# Editing an antibody Fv against a GNAT family acetyltransferase

The surface this antibody covers is built around a helix rich in glutamate and arginine, with an aromatic stretch of strand on one side and a short loop at its end. It belongs to an acetyltransferase (GNAT) family protein from Alphaproteobacteria.

Target sequence: MILGMPMPLTTNASSLHAGLIDTAAGSLVRDAEQLWPTLSRLEGTYPGFTSWYWNKVVSGLSRGTRHLFWEGSLDAPSAVAILKREGGESKICTAWVAESERGRSLGRRLLEESIEWLGEARPLFTVPAERYAEFEPLTRRLGFVETTRIDSLYRPGVVEHVFNGSLTPSLNT

Starting Fv: VH: QVQLVQSGAEVKKPGASVKVSCKAFGYNLYVLRIHWVRQAPGQGLEWVGWINFQDGETNYAQKFQGRVTMTRDTSISTAYMELSRLRSDDTAVYYCARFREFFGYFDIWGQGTMVTVSS VL: DIQMTQSPSSVSASVGDRVTIACRASESISNKLNWYQQRPGKAPQLLIYAASTLQSGVPSRFSGSGSGTDFTLTINSLQPEDFATYYCQQYYSNPLTFGGGTKLEIK

Co-folded model of the target and the binder:
């Protein structure tokens, strides 16, 4: 398996969604490319993020199994969400808010819009232990149910609080 | 796709109350925030308030505080706006609309409900 | 409350003309401004959000510009279906407020 190379993703995914799917999918792929300089820093925290982004997220944008949206500018976003809706699984894969924008209701709005796109009130969602207290009021208001905790899911020695279901290895990506 | 369908026109006397319904159809109801916007004949649009469909939280424009009550019934996917102590200047078309909080715009509107207040 | 002032209140123009509609906020709202079109007897429809971004399906003859307090909607090469009332709306802070509207009449 070859990882980490961006591919032109404007080809042949268009017939599976709305009548403008190629144009919309191509727009999201260009947006993902422009967001990458900001998001690439997550590789230093989340090993394998680069390969996952290009091989799973970007390719899924063309097929409509992944979605991406943001606030702010593409070269300096204040928030980014990456979603998955595939094979009966609805998941908020990434919910990122710039540190300067924390405490400004942006995280709440990001999660609410994510739920809206997914069409699922209680999508799969994970929160690292160091961010749990920050997100707890929001997960409680949204009716998210903590189902388990997984040590070292994404980072060695870091517990992830899992909400609204269970992660399987084949669906974790 | 979400569609909003409102109750029919109402004629009321001053001092009465009116309750307008807004039924939502579609898959994306879970965090739906329904706003109410009114338009007096020949006039512009005026924001009345919103209700969060999931938890029932409300926020009202100060002008309507104390006279408006917004509720919802999740079992039939319906939001309500009740306006009390009606005056002739409450005559307007009342719209419900979905507000995309993250993007900051109204993307789906009900057809409108004409409320006429006359003596 | 942030007051939104639109001008002109009405305008008459011919098919093919360029029309410009202004919207001014009483305080800076960054780019948090939307434009709606309302045809007679119908609910408003979103045209432009974030000051300058066209909603999907909106013809390219519509454009929006501005930031801070002064915003503009431009319709290039006016078409017969464009006669309607146009509203700006800020979402920088609650309460959400609309401009007074600009009625576009085609001659």
């Amino acid at each position: 398996m070859i990882l980490g190379m961006p591919m032109p993703l404007t080809t042949n995914a268009s017939s599976l969604h709305a009548g403008l799917i190629d144009t919309a999918a191509g727009s999201l792929v260009r947006d993902a490319e422009q967001l990458w300089p900001t998001l690439s820093r997550l590789e230093g925290t989340y090993p394998g993020f680069t390969s996952w982004y290009w091989n799973k997220v970007v390719s899924g944008l063309s097929r409509g199994t992944r979605h991406l949206f943001w606030e702010g500018s593409l070269d300096a976003p204040s928030a980014v969400a990456i979603l998955k809706r595939e094979g009966g699984e609805s998941k908020i894969c990434t919910a990122w808010v710039a540190e300067s924008e924390r405490g400004r209701s942006l995280g709440r709005r990001l999660l609410e819009e994510s739920i809206e796109w997914l069409g699922e009130a209680r999508p799969l969602f994970t929160v690292p232990a160091e961010r749990y207290a920050e997100f707890e009021p929001l997960t409680r208001r949204l009716g998210f149910v903590e189902t388990t905790r997984i040590d070292s899911l994404y980072r060695p020695g870091v517990v992830e609080h899992v909400f609204n279901g269970s992660l399987t290895p084949s669906l974790n990506t | 796709q979400v569609q909003l369908v409102q109750s029919g026109a109402e004629v009321k006397k001053p001092g009465a109350s009116v309750k307008v319904s807004c039924k939502a159809f579609g898959y994306n109801l879970y965090v739906l925030r329904i706003h109410w916007v009114r338009q007096a004949p020949g006039q512009g649009l005026e924001w009345v308030g919103w209700i969060n469909f999931q938890d029932g939280e409300t926020n009202y424009a100060q002008k309507f505080q104390g006279r408006v009550t917004m509720t919802r019934d999740t079992s039939i996917s319906t939001a309500y706006m009740e306006l009390s102590r009606l005056r002739s200047d409450d005559t307007a078309v009342y719209y419900c609309a979905r507000f995309r909080e993250f993007f900051g715009y109204f993307d789906i509107w009900g057809q409108g409900t004409m409320v006429t207040v006359s003596s | 409350d942030i007051q939104m002032t639109q001008s002109p209140s009405s305008v008459s123009a011919s098919v093919g003309d360029r029309v410009t509609i202004a919207c001014r906020a009483s305080e800076s709202i960054s780019n948090k401004l939307n434009w709606y079109q309302q045809r007679p007897g119908k609910a408003p429809q979103l045209l432009i959000y974030a000051a300058s971004t066209l909603q999907s399906g909106v013809p390219s003859r519509f454009s929006g510009s501005g930031s801070g307090t002064d915003f503009t909607l431009t319709i290039n090469s006016l078409q017969p279906e464009d006669f309607a009332t146009y509203y700006c709306q800020q979402y920088y802070s609650n309460p959400l407020t609309f401009g007074g509207g600009t009625k576009l009449e085609i001659k």

All structures and binding outcomes here come from prediction, not from measurement. Binder residues are marked HC (heavy chain) or LC (light chain), and numbering runs sequentially along each chain. Each trial edits the best design so far, called the reference, which at first is the starting Fv.

## Trial 1: HC F102M

HC F102M, within the binding region, is predicted to strongly disfavor binding. In the reference, HC Phe102 of CDR-H3 lies between the target's strand (Phe69, Trp70, Glu71) and helix (Leu106, Arg109, Leu110, Glu113). With methionine, no reliable complex emerges. Methionine is also hydrophobic, so the site probably depends on the flat, rigid shape of a ring.

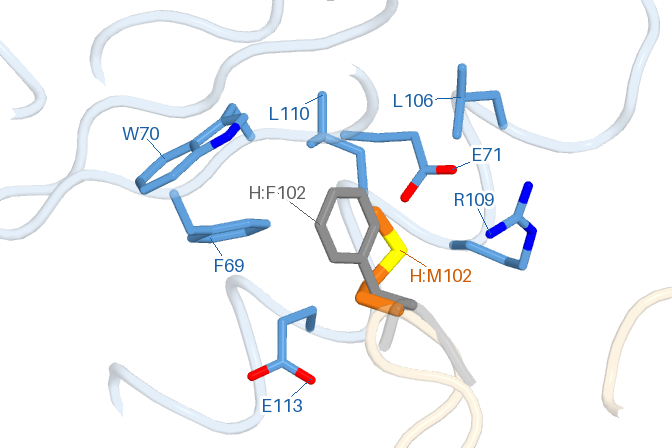
HC F102M laid onto the reference pose, with the old side chain gray, the new one orange and target residues, including Phe69, Trp70 and Leu110, blue. Each close-up shows one of several predicted models, with close polar atoms joined by dashes; the text counts only contacts that most of the models share.

## Trial 2: HC R33Y

In the HC R33Y variant, the binder's predicted hold on the target is much weaker. HC Arg33 of CDR-H1 forms a salt bridge with target Glu112, despite sitting near the positive charge of target Arg108. Tyrosine removes that possible repulsion but cannot form the bridge, and the binder's placement becomes uncertain.

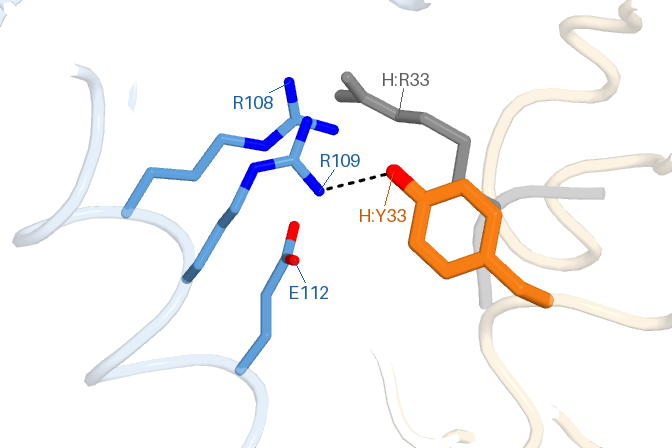
HC R33Y with target Arg108, Arg109 and Glu112.

## Trial 3: HC R33W

With HC R33W, the modelled bond with the target is far weaker than in the reference. Tryptophan offers more surface than tyrosine, yet it too leaves the Fv without a dependable pose. Both results suggest that pairing HC Arg33 with target Glu112 is worth the nearby like charge, though bulky rings may also fit poorly here.

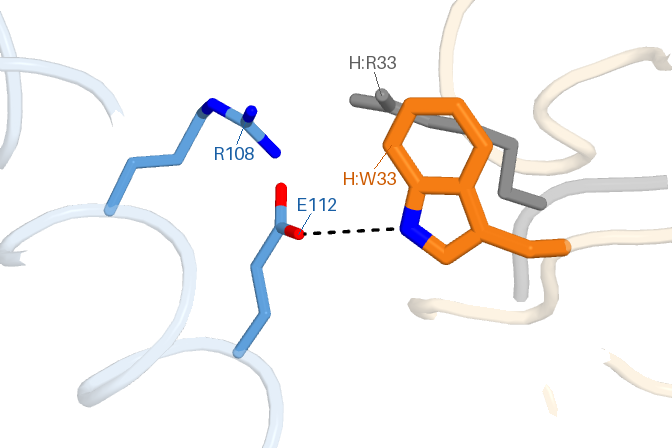
HC R33W with target Arg108 and Glu112.

## Trial 4: HC E101L

HC E101L in CDR-H3 is expected to weigh heavily against binding. HC Glu101 rests against target Arg109, whereas the leucine variant has no settled position on the target. A purely hydrophobic side chain is probably a poor match for this charged face of the helix.

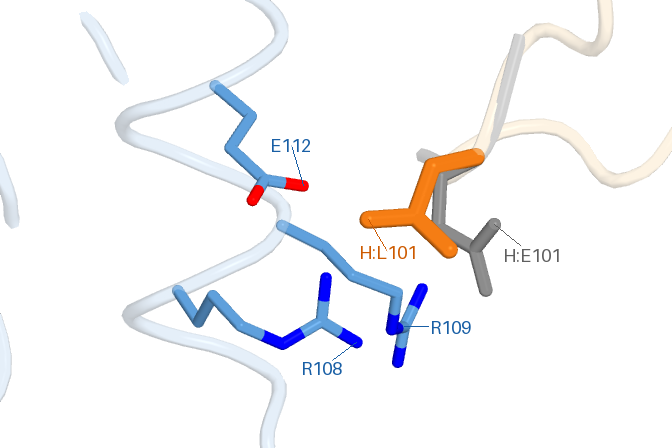
HC E101L laid onto the reference pose, with target Arg108, Arg109 and Glu112.

## Trial 5: HC N28S

In the HC N28S variant, the computed grip on the target is much looser. HC Asn28 of CDR-H1 lies against target Gly119, in the loop after the helix, and hydrogen-bonds to its backbone. Serine is polar too, but may be too short to reach. The variant yields no trustworthy structure in which to check this.

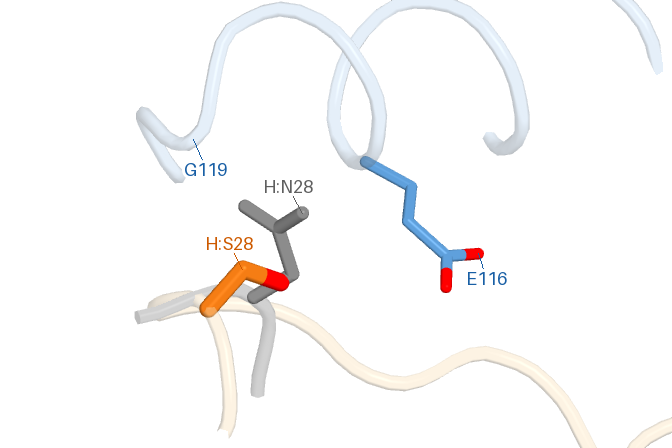
HC N28S with target Glu116 and Gly119.

## Trial 6: HC E101N

With HC E101N, the predicted bond with the target is stronger than in the reference. Where glutamate leaned on target Arg109, HC Asn101 hydrogen-bonds to target Glu112. A neutral amide can donate a hydrogen bond to a carboxylate that glutamate would repel, which may explain the gain.

The pose also shifts. HC Leu32 now touches target Glu112 and makes a backbone hydrogen bond to target Glu116, while contact with target Ile115 passes from HC Val31 to HC Tyr30. This variant becomes the reference.

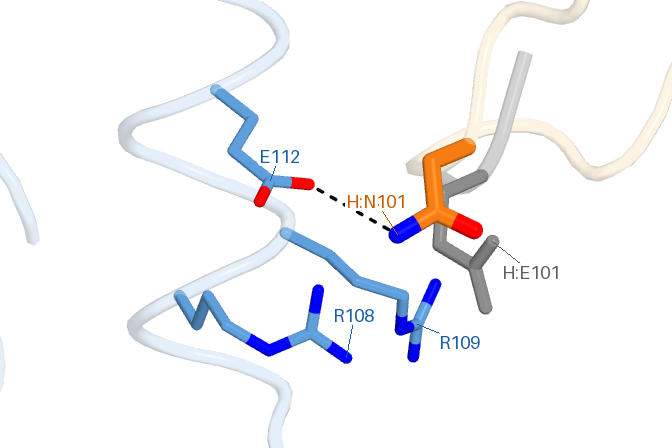
HC E101N with target Arg108, Arg109 and Glu112.

## Trial 7: HC F99V

HC F99V in CDR-H3 is predicted to disfavor binding sharply. HC Phe99 only grazes target Glu116, yet with valine the Fv no longer docks convincingly. So faint a contact does not explain the loss. The ring may instead support the shape of the loop.

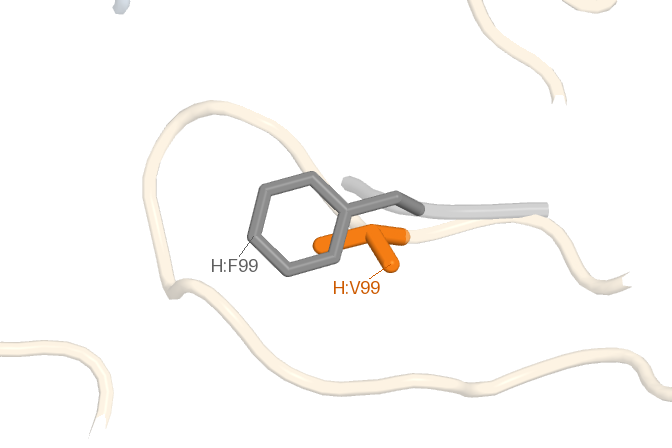
HC F99V, with no target residue close enough to be drawn.

## Trial 8: LC S56Y

In the LC S56Y variant, the binder's modelled hold is essentially unchanged. LC Ser56 of CDR-L2 has no consistent partner on the target, while tyrosine reaches target Ala24. As the pose shifts, however, HC Tyr30 leaves target Gly119 and HC Gln54 loses its hydrogen bond to the backbone of target Leu142. The gain and losses appear to cancel, and the edit is not kept.

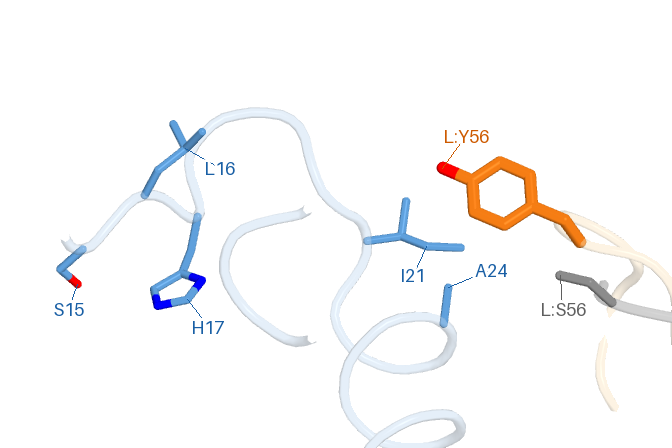
LC S56Y with target Ser15, Leu16, His17, Ile21 and Ala24.

## Trial 9: HC F103K

With HC F103K, the bond with the target is expected to be far weaker than in the reference. HC Phe103 of CDR-H3 presses against target Phe69 and Glu113. Lysine could in principle pair with that glutamate, but no credible bound arrangement results. The ring's broad nonpolar face seems more useful here than a complementary charge.

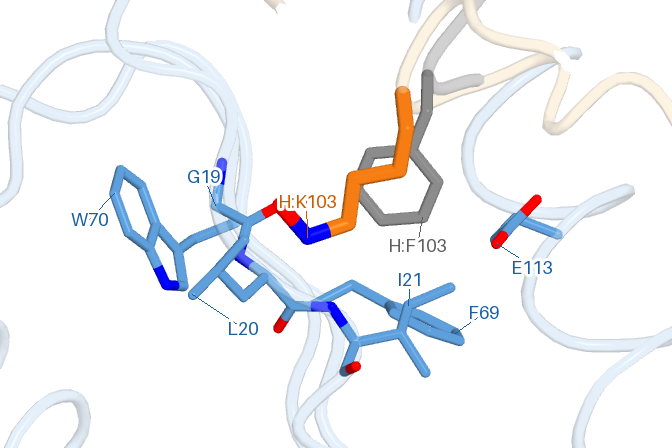
HC F103K with target residues including Leu20, Phe69, Trp70 and Glu113.

## Trial 10: LC N31D

LC N31D in CDR-L1 strongly disfavors predicted binding. Neither asparagine nor aspartate keeps a lasting contact with the target, yet the Fv adopts a different pose. Direct contacts leave this unexplained, although added negative charge may be unwelcome near a site rich in glutamate.

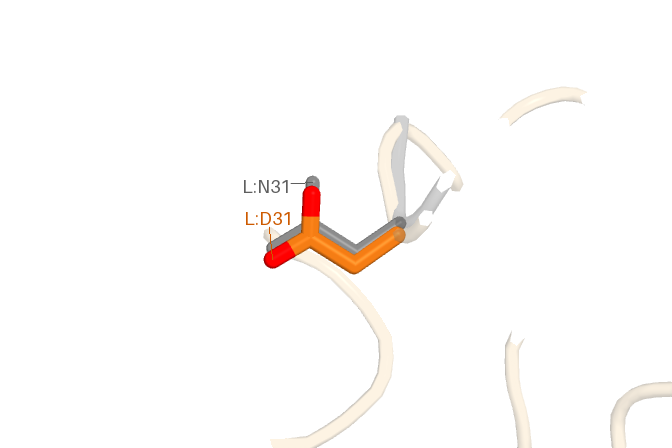
LC N31D, with the old binder laid onto the new pose and no target residue near enough to draw.

## Trial 11: HC N101R

In the HC N101R variant, the computed hold on the target stays about the same. The pose is different: the hydrogen bond from HC Asn101 to target Glu112 gives way to salt bridges with target Glu113 and Glu116, and the arginine also lies along the latter. New salt bridges need not bring a net gain when the interface rearranges around them. The reference keeps asparagine.

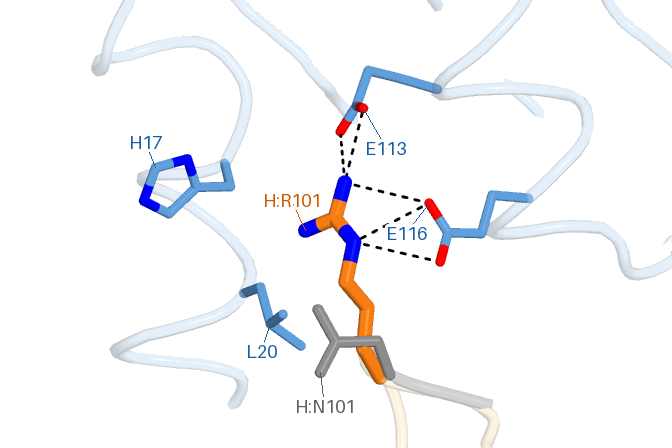
HC N101R, with the old binder laid onto the new pose, beside target His17, Leu20, Glu113 and Glu116.

## Trial 12: HC Q54N

With HC Q54N, the modelled bond with the target is about as strong as in the reference. HC Gln54 of CDR-H2 hydrogen-bonds to the backbone of target Leu142. Asparagine, one methylene shorter, finds no regular partner, and the pose shifts. That hydrogen bond seems to contribute little, but with nothing gained, glutamine stays.

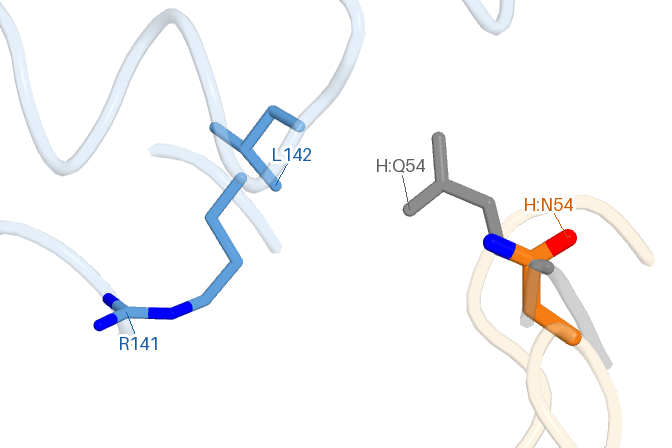
HC Q54N with target Arg141 and Leu142.

## Trial 13: HC F102L

HC F102L is predicted to undermine binding severely. In the current reference, HC Phe102 nestles among target Phe69, Trp70, Glu71, Arg109, Leu110 and Glu113, and its backbone hydrogen-bonds to that arginine. Leucine, like methionine, leaves the complex poorly defined. Neither a branched nor a flexible side chain appears to span strand and helix as the ring does.

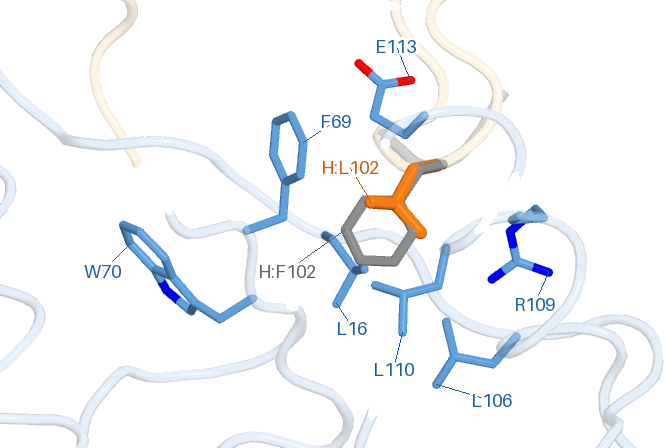
HC F102L with target residues including Phe69, Trp70, Arg109 and Leu110.

## Trial 14: HC F99Y

In the HC F99Y variant, the binder's predicted hold is stronger. The pose shifts, but HC Tyr99 only brushes target Glu116, as phenylalanine did, so its contacts do not account for the gain. Taken with the valine result, this suggests that an aromatic ring braces CDR-H3 and that the hydroxyl refines its seating. The edit joins HC E101N in the reference.

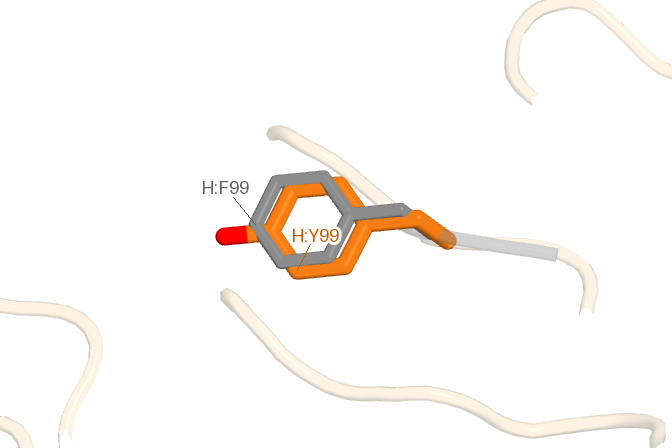
HC F99Y, with no target residue within drawing range.

## Trial 15: HC F103H

With HC F103H, the computed bond with the target is far weaker than in the reference. Histidine keeps a ring where HC Phe103 meets target Phe69 and Glu113, but it is smaller and more polar, and the variant cannot be placed with confidence. As with lysine, lost hydrophobic surface is a likely cause.

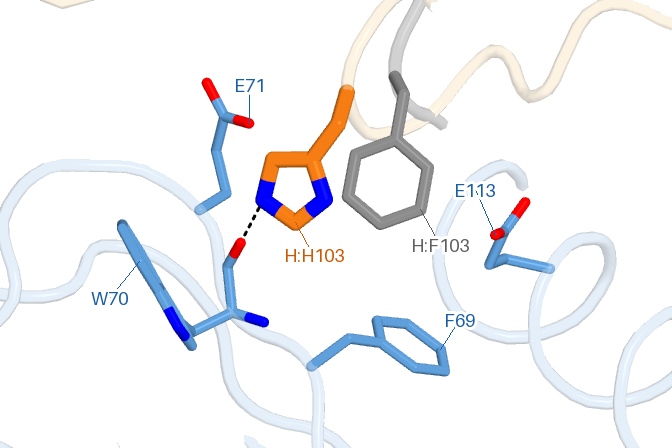
HC F103H with target Phe69, Trp70, Glu71 and Glu113.

## Trial 16: HC R100H

HC R100H in CDR-H3 is expected to disfavor binding greatly. HC Arg100 forms salt bridges with target Glu113 and Glu116, about a helical turn apart, and rests against the latter. With histidine, no clear binding mode remains. Being shorter and mostly neutral, it probably cannot engage this acidic pair.

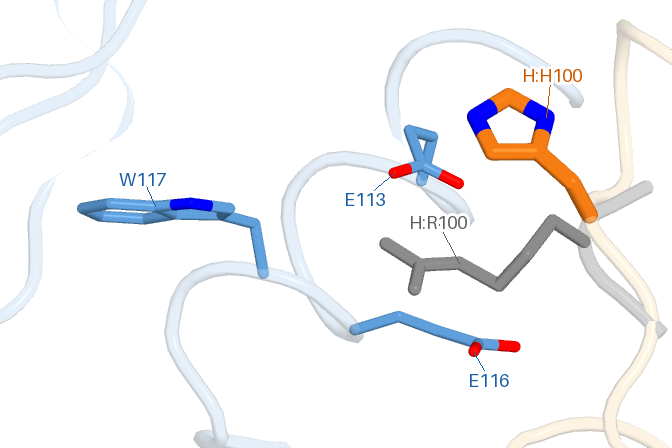
HC R100H laid onto the reference pose, with target Glu113, Glu116 and Trp117.

## Trial 17: HC N52Y

In the HC N52Y variant, the modelled hold on the target is firmer. HC Asn52 of CDR-H2 scarcely reaches target Arg108, whereas the longer tyrosine hydrogen-bonds to target Glu112. The pose shifts, and HC Asp55 gains a salt bridge with target Arg141.

In exchange, the hydrogen bonds from the HC Leu32 backbone to target Glu116 and from HC Asn101 to target Glu112 disappear. The closer engagement of CDR-H2 apparently outweighs them, and the edit is carried forward.

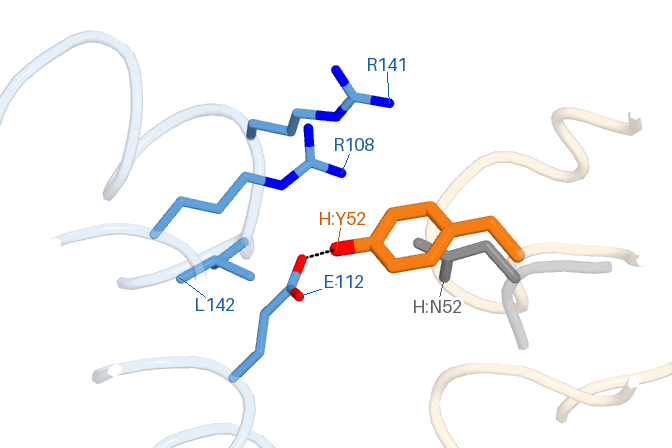
HC N52Y with target Arg108, Glu112, Arg141 and Leu142.

## HC N52Y, F99Y and E101N together

The best design overall combines these three heavy-chain edits. It is predicted to bind far better than the starting Fv, and its interface is modelled with confidence.

Final Fv: VH: QVQLVQSGAEVKKPGASVKVSCKAFGYNLYVLRIHWVRQAPGQGLEWVGWIYFQDGETNYAQKFQGRVTMTRDTSISTAYMELSRLRSDDTAVYYCARYRNFFGYFDIWGQGTMVTVSS VL: DIQMTQSPSSVSASVGDRVTIACRASESISNKLNWYQQRPGKAPQLLIYAASTLQSGVPSRFSGSGSGTDFTLTINSLQPEDFATYYCQQYYSNPLTFGGGTKLEIK

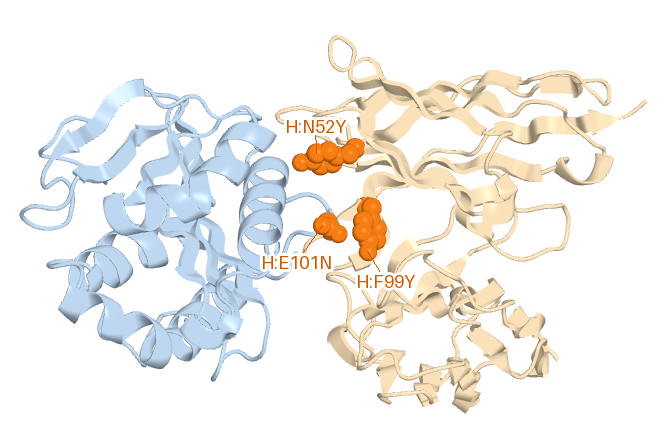
The whole final complex, with the target pale blue, the binder pale orange and the side chains of HC N52Y, F99Y and E101N as orange spheres.

## What this target wants from a binder

The predictions favor a heavy-chain interface with an aromatic core. HC Phe102 spans the target's strand and helix, and HC Phe103 covers target Phe69 and Glu113. Beside them, arginines meet the helix's glutamates: HC Arg33 pairs with target Glu112, HC Arg100 with target Glu113 and Glu116, and HC Arg98, which no trial edits, with target Glu116.

Around this core, they favor tyrosine at HC 52 to reach target Glu112, tyrosine at HC 99, probably as loop support, and a polar, non-acidic side chain at HC 101, where asparagine and arginine fare alike. At the edges, HC Tyr30 covers the target's loop, while HC Asp55 and HC Glu57 pair with target Arg141.

The predictions argue against aliphatic side chains at HC 99, 101 or 102, polar ones at HC 103, and rings in place of HC Arg33 or HC Arg100. They also disfavor serine at HC 28 and aspartate at LC 31, modest as those edits look.